User: The target is the flagellar outer arm dynein 11 kDa light chain of Chlamydomonas reinhardtii.

Target sequence: MADEKEQQGEQGYQLQSQHFYKIITSYMPESFEQDAVQIALIAVDKYRQLKDIAFYIKHEYDKKYPGSGKATEGVYHCIVGKSFASAVSHETRQFIHMKVDTYHVILWKSKDTPFTPGGE

Starting nanobody, numbered sequentially: EVQLVESGGGLVQPGGSLRLSCAASGFTFSSYSMSWVRQAPGKGLEWIGRITTGGSTYYNPSLKSLVTISRDNSKNTLYLQMNSLRAEDTATYYCAKDLLPGGKTNYYYFGMGYWGQGTTVTVSS

Modelled complex:
Amino acid sequence: MADEKEQQGEQGYQLQSQHFYKIITSYMPESFEQDAVQIALIAVDKYRQLKDIAFYIKHEYDKKYPGSGKATEGVYHCIVGKSFASAVSHETRQFIHMKVDTYHVILWKSKDTPFTPGGE
Amino acid sequence: EVQLVESGGGLVQPGGSLRLSCAASGFTFSSYSMSWVRQAPGKGLEWIGRITTGGSTYYNPSLKSLVTISRDNSKNTLYLQMNSLRAEDTATYYCAKDLLPGGKTNYYYFGMGYWGQGTTVTVSS
């Protein structure tokens, strides 16, 4: 019962269940990659609905890596599902595809979204 | 490129012993914690244990009496010694390079950034 909880992800959150992860493809720098995995683990631990998992990952990652805020800089996007194909364009070194438990997660940075208010 | 190649699997009789090897290349082996996992036919993945960069080992409590993990950093090789094998130990065994820090037993997750192709162990009389 004396397990240390060092190396917990986001600010001391302690996972409530055991989870498995695997990195499928990553172009992210090491620290970005580790953060993406940790945030995804927390999301899968906290939420059951895919939409809530994807929402949590995207927003926590944008919060951690807010960038400059300029219209020329992208934001993060996230897709979570059990079976899908994807083709996305992303900023240099700003893409990861991982599997957490049974879910595939992709997380990438891009400014090309019609649902984000335009960059004026 | 990270590569992990497991070997040493095969057919073994109940009660027997087997040592699996995992040859690593494409990264500084001595700088990473390493893990063994297995998957029995039709079952999910089961974590076996982890060995830290300093050589400390942590095991799944249900397998602790059956397995020993070691590493030889001079040969970039991870080992799994299994003893007193039973039919239920029939599985594909994978080594994995741990990406996330964790030098002690962790019941909340096990990290496997990169995996080998696996080696199959069949325990049958």

Advisor: Every structure and outcome here comes from a model's predictions, with nothing measured in a lab.

User: What does L99→M + M112→L + G113→Y do in the binder's CDR3 loop?

Advisor: The starting design has no reliable placement on the target, so its residues have no known partners. Predicted affinity is lower for this mutant. It cannot be placed either, leaving no contacts to explain the drop, and the start remains the current lead.

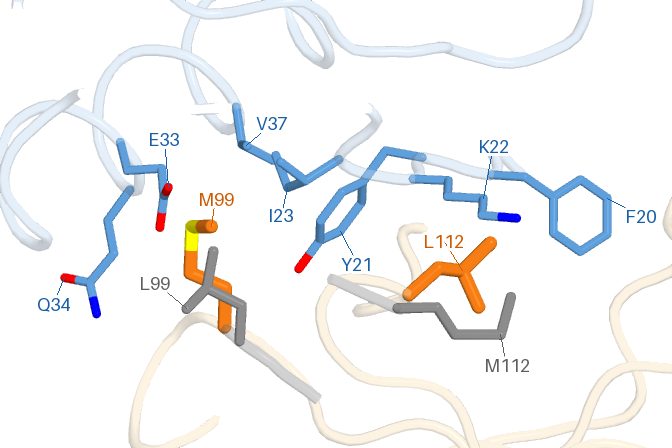
L99→M and M112→L near target Y21, I23 and Q34, with old side chains gray, new ones orange and target residues blue. Dashes in these pictures mark polar contacts in a single prediction; some don't hold up in repeat predictions, and the text doesn't count them.

User: What about K104→H + M112→L, in the same loop?

Advisor: The modelled interaction is essentially unchanged. Giving up lysine's charge and swapping methionine for a branched side chain leaves the pose uncertain, and neither substitution is kept.

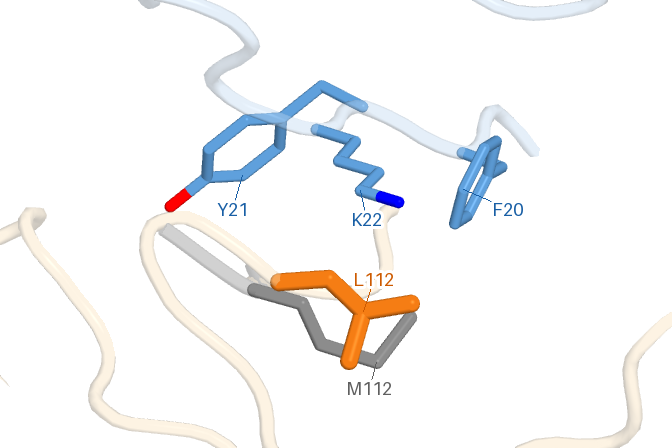
M112→L beside target F20, Y21 and K22.

User: And larger side chains, with K104→R + F110→W + M112→W?

Advisor: This mutant underperforms in silico. Two tryptophans may be hard to accommodate, but without a dependable pose that is a guess.

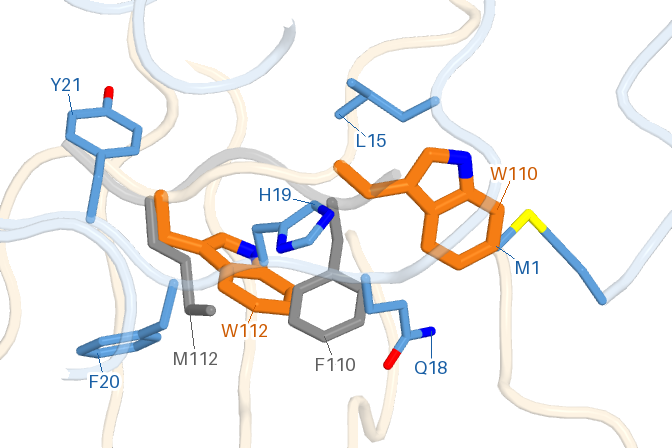
F110→W and M112→W near target L15, F20 and Y21, with the old binder laid onto the new pose.

User: How does K104→Y + G111→V fare?

Advisor: It is expected to be a weaker binder. Valine restricts a backbone that glycine leaves flexible, though its effect cannot be separated from the tyrosine's, and the docking stays unresolved.

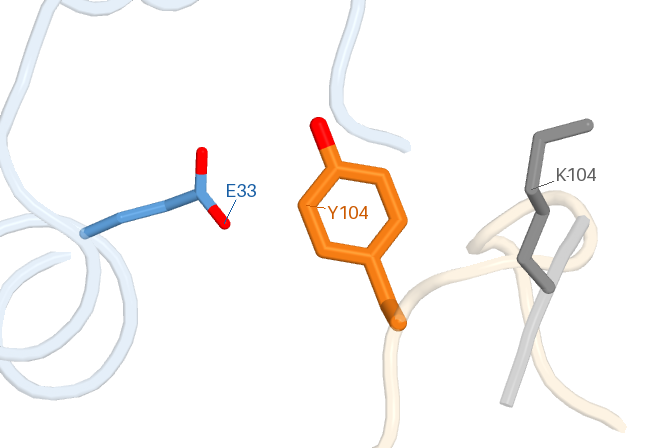
K104→Y near target E33, with the old binder overlaid on the new pose.

User: What if two tyrosines become charged, in Y108→D + Y109→R?

Advisor: Predicted affinity stays about level. There is no trustworthy pose to show whether either charge finds a partner, and the current lead stands.

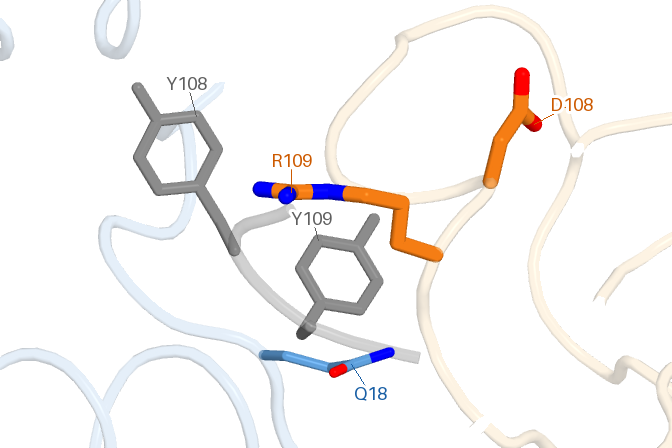
Y108→D and Y109→R near target Q18, with the old binder superimposed on the new pose.

User: What comes of Y109→Q + G111→W + G113→L?

Advisor: The modelled interaction gets weaker. Replacing both glycines with bulky residues could crowd or stiffen the loop, but no reliable contacts confirm that.

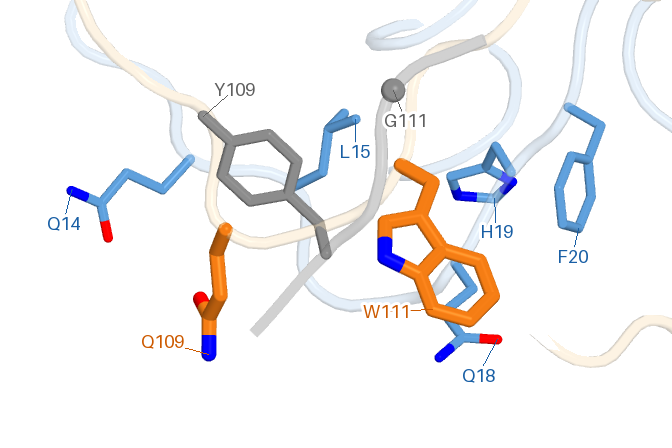
Y109→Q and G111→W near target L15, Q18 and H19, with the old binder laid onto the new pose.

User: And Y108→T + G111→L?

Advisor: By the model, it is less likely to bind, and its placement is again unclear. Each mutant so far that replaces binder G111 has lost ground, although always alongside other substitutions.

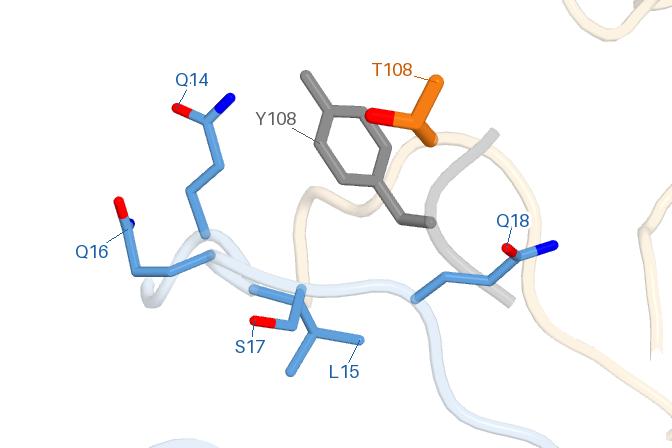
Y108→T beside the target stretch from Q14 to Q18.

User: What does L99→Y + G102→L + T105→K give?

Advisor: Predicted affinity is probably lower. The loop gains bulk and a positive charge, but the pose is too uncertain to supply a reason.

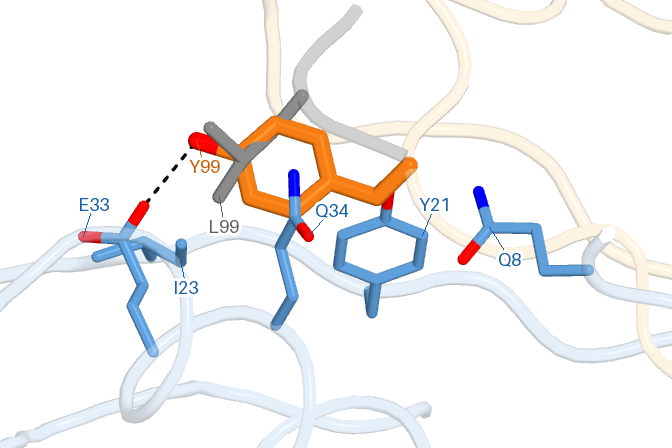
L99→Y near target Y21, I23, E33 and Q34.

User: How about Y108→H + G113→L?

Advisor: It underperforms in silico, still without a settled pose. Losing binder G113 is common to several setbacks, suggesting that glycine suits this position. The start is still the current lead.

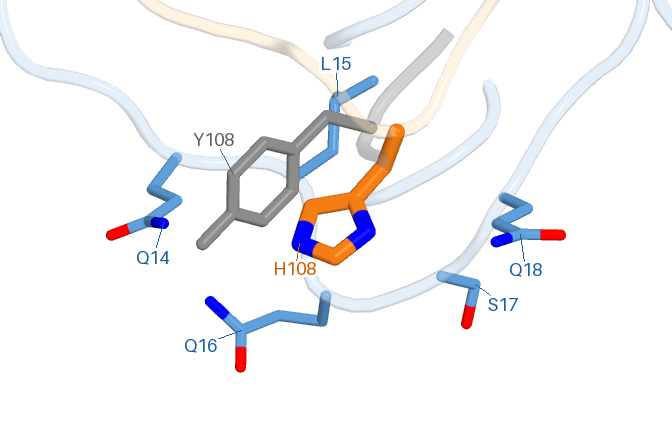
Y108→H alongside target residues Q14 to Q18.

User: What happens with P101→N + Y107→T + F110→Y?

Advisor: These residues also have no assignable contacts beforehand. Predicted affinity is far higher, and the mutant becomes the current lead, now with a defined pose. Binder Y110 rests against target Y21 and forms a backbone-to-backbone hydrogen bond with target H19. Binder N101 and T107 make no lasting contact, so they may act through loop shape, for instance by lifting proline's constraint. No single substitution can take the credit.

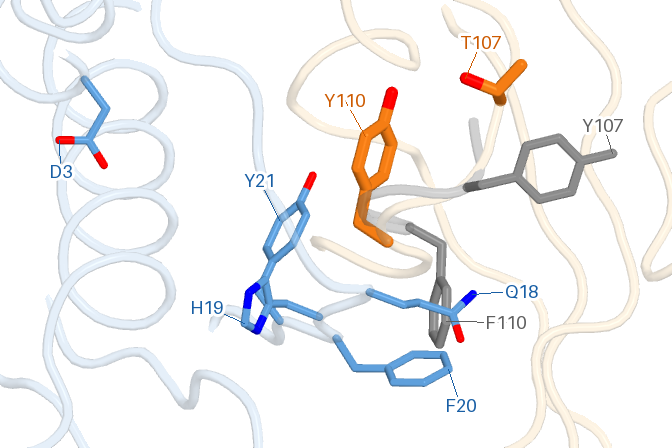
F110→Y and Y107→T near target Q18, H19, F20 and Y21.

User: From there, what about L99→H + Y109→V + Y110→V?

Advisor: Binder L99 lies against target Y21, I23, E33, Q34 and V37, and its backbone hydrogen-bonds to Y21 and Q34. Binder Y109 leans on target L15 and Q18, while Y110 engages target H19 and Y21.

The mutant is expected to be a weaker binder and is dropped. H99 hydrogen-bonds to target E33 but loses V37 and the bond to Y21. V109 only grazes target Q18 and H19, and V110 meets target L15, Y21 and L41 without the H19 bond. Elsewhere, binder Y114 loses target E33 and W115 loses its packing on target K22. New hydrogen bonds to target Q14 and Q16 apparently do not compensate.

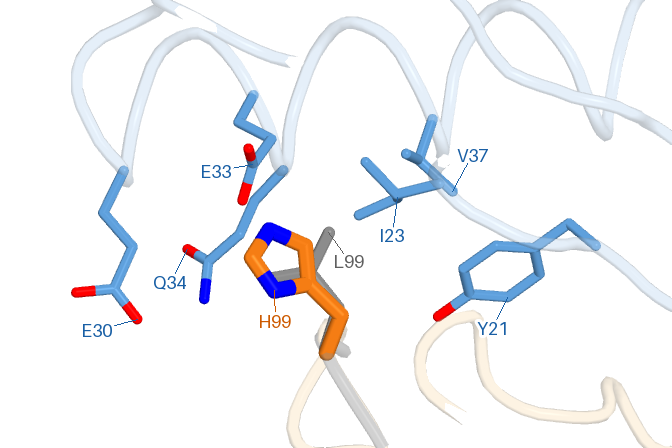
L99→H among target Y21, I23, E33, Q34 and V37.

User: And L99→M + Y114→E?

Advisor: Binder L99 sits as just described, while Y114, also in CDR3, covers target I23 and E33 and hydrogen-bonds to E33. The modelled interaction gets far weaker, so the current lead stays. The mutant can no longer be placed reliably. Glutamate removes an aromatic ring and may be repelled by target E33, though the methionine could contribute too.

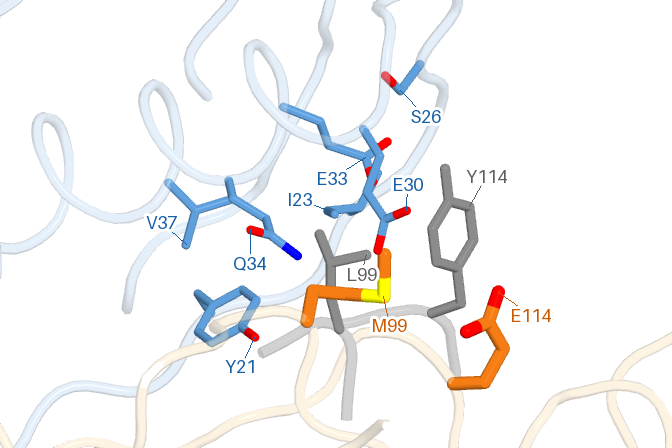
L99→M and Y114→E near target Y21, I23, E33 and Q34.

User: What does L100→T + Y109→N do?

Advisor: Binder L100 touches Q34 and V37 on the target's helix, with a backbone hydrogen bond to target Y21, and Y109 contacts target L15 and Q18. By the model, this mutant is far less likely to bind, and it is discarded. T100 holds no stable contact, and N109 merely brushes target L15, Y21 and L41. Binder W47 also loses target F20, and L99 loses target I23 and E33. Despite some new packing by binder Y108 and M112, the smaller polar side chains probably bury too little surface to seat the loop.

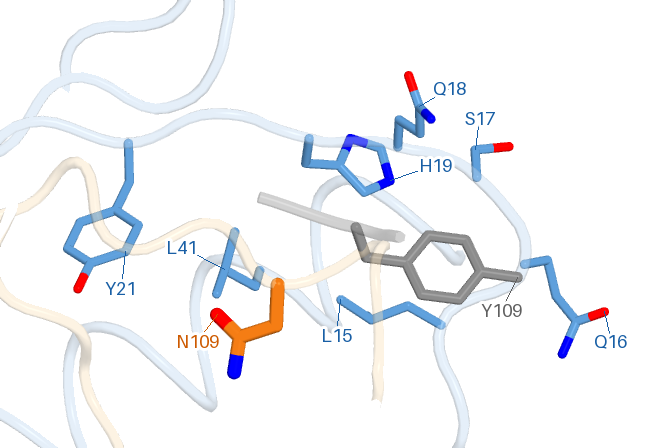
Y109→N near target L15, Q18, Y21 and L41.

User: How does Y110→F + M112→G turn out?

Advisor: Binder Y110 has its backbone bond to target H19 and its contact with Y21, which binder M112 hardly reaches. The mutant outperforms in silico and becomes the current lead. The restored F110 nestles against target L15, Y21 and L41, and the G112 backbone hydrogen-bonds to target Y21. Phenylalanine plausibly suits that hydrophobic patch, while glycine may let the main chain approach. Their shares are unresolved, but the Y110 hydroxyl appears dispensable here.

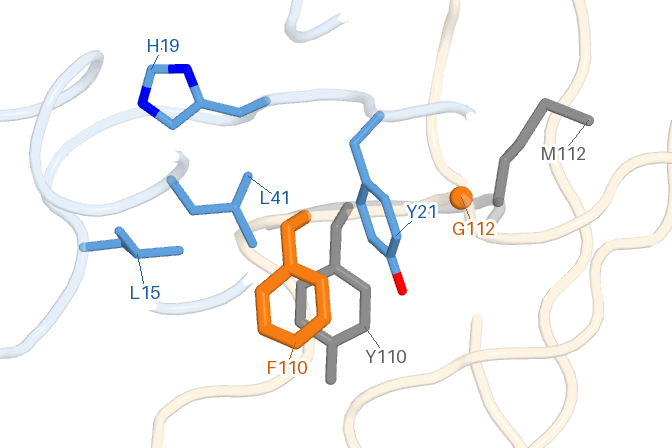
Y110→F and M112→G with target L15, H19, Y21 and L41.

User: What about Y58→K + D98→E?

Advisor: Binder Y58, in CDR2, has no consistent target contact, while D98, in CDR3, hydrogen-bonds to target Y21. Predicted affinity is higher, and both substitutions are kept. E98 retains the bond and also presses against Y21, perhaps because glutamate is one carbon longer. K58 finds no steady partner, though an indirect contribution remains possible.

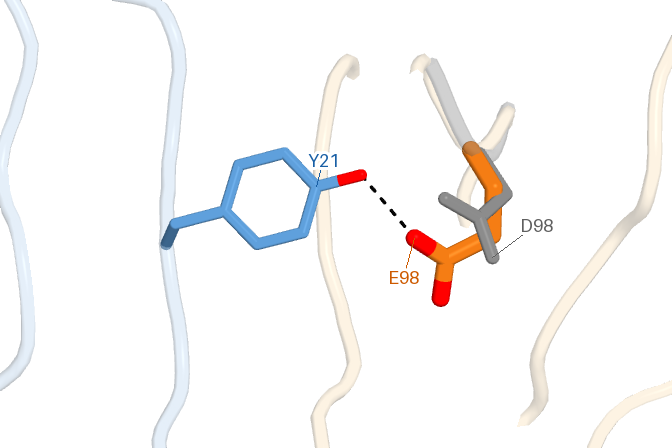
D98→E beside target Y21.

User: Which design is best overall?

Advisor: The one carrying Y58→K + D98→E + P101→N + Y107→T + M112→G. Its interface is confidently predicted, and it is expected to be a far stronger binder than the start.

Final sequence: EVQLVESGGGLVQPGGSLRLSCAASGFTFSSYSMSWVRQAPGKGLEWIGRITTGGSTKYNPSLKSLVTISRDNSKNTLYLQMNSLRAEDTATYYCAKELLNGGKTNTYYFGGGYWGQGTTVTVSS

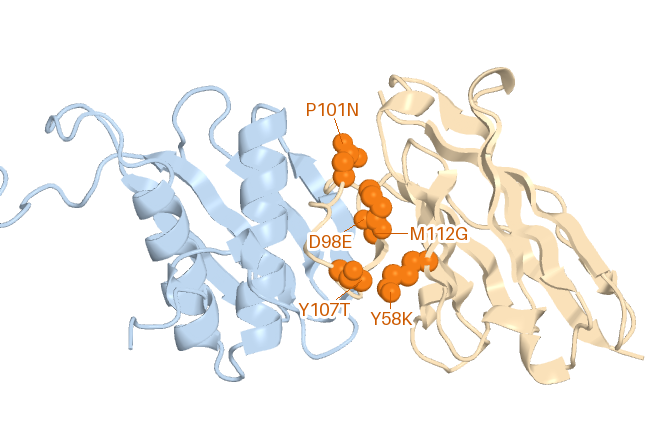
The final complex, with the target pale blue, the binder pale orange and side chains that differ from the start as orange spheres.

User: What does this target want from a binder?

Advisor: The predictions favor a CDR3 that pairs with the target's H19 to I23 strand. Binder G111, G112 and G113 supply backbone hydrogen bonds there, and their small size probably permits the close fit. Target Y21 is central, also meeting binder E98, L99 and F110.

Around that pairing, the model favors glutamate at binder position 98, leucines at 99 and 100 against the helix, tyrosine at 109 along target S17 to H19, phenylalanine at 110 by target L15 and L41, and tyrosine at 114 bonding to target E33. The binder's framework residues V37, L45, W47 and W115 surround target F20 with hydrophobic surface, and its Y32 hydrogen-bonds to target E30, although none of these was varied.

The predictions argue against larger residues at binder positions 111 and 113, replacing L99, small polar residues at 100 and 109, and a negative charge at 114. Each warning is an inference from mutants that combine several substitutions.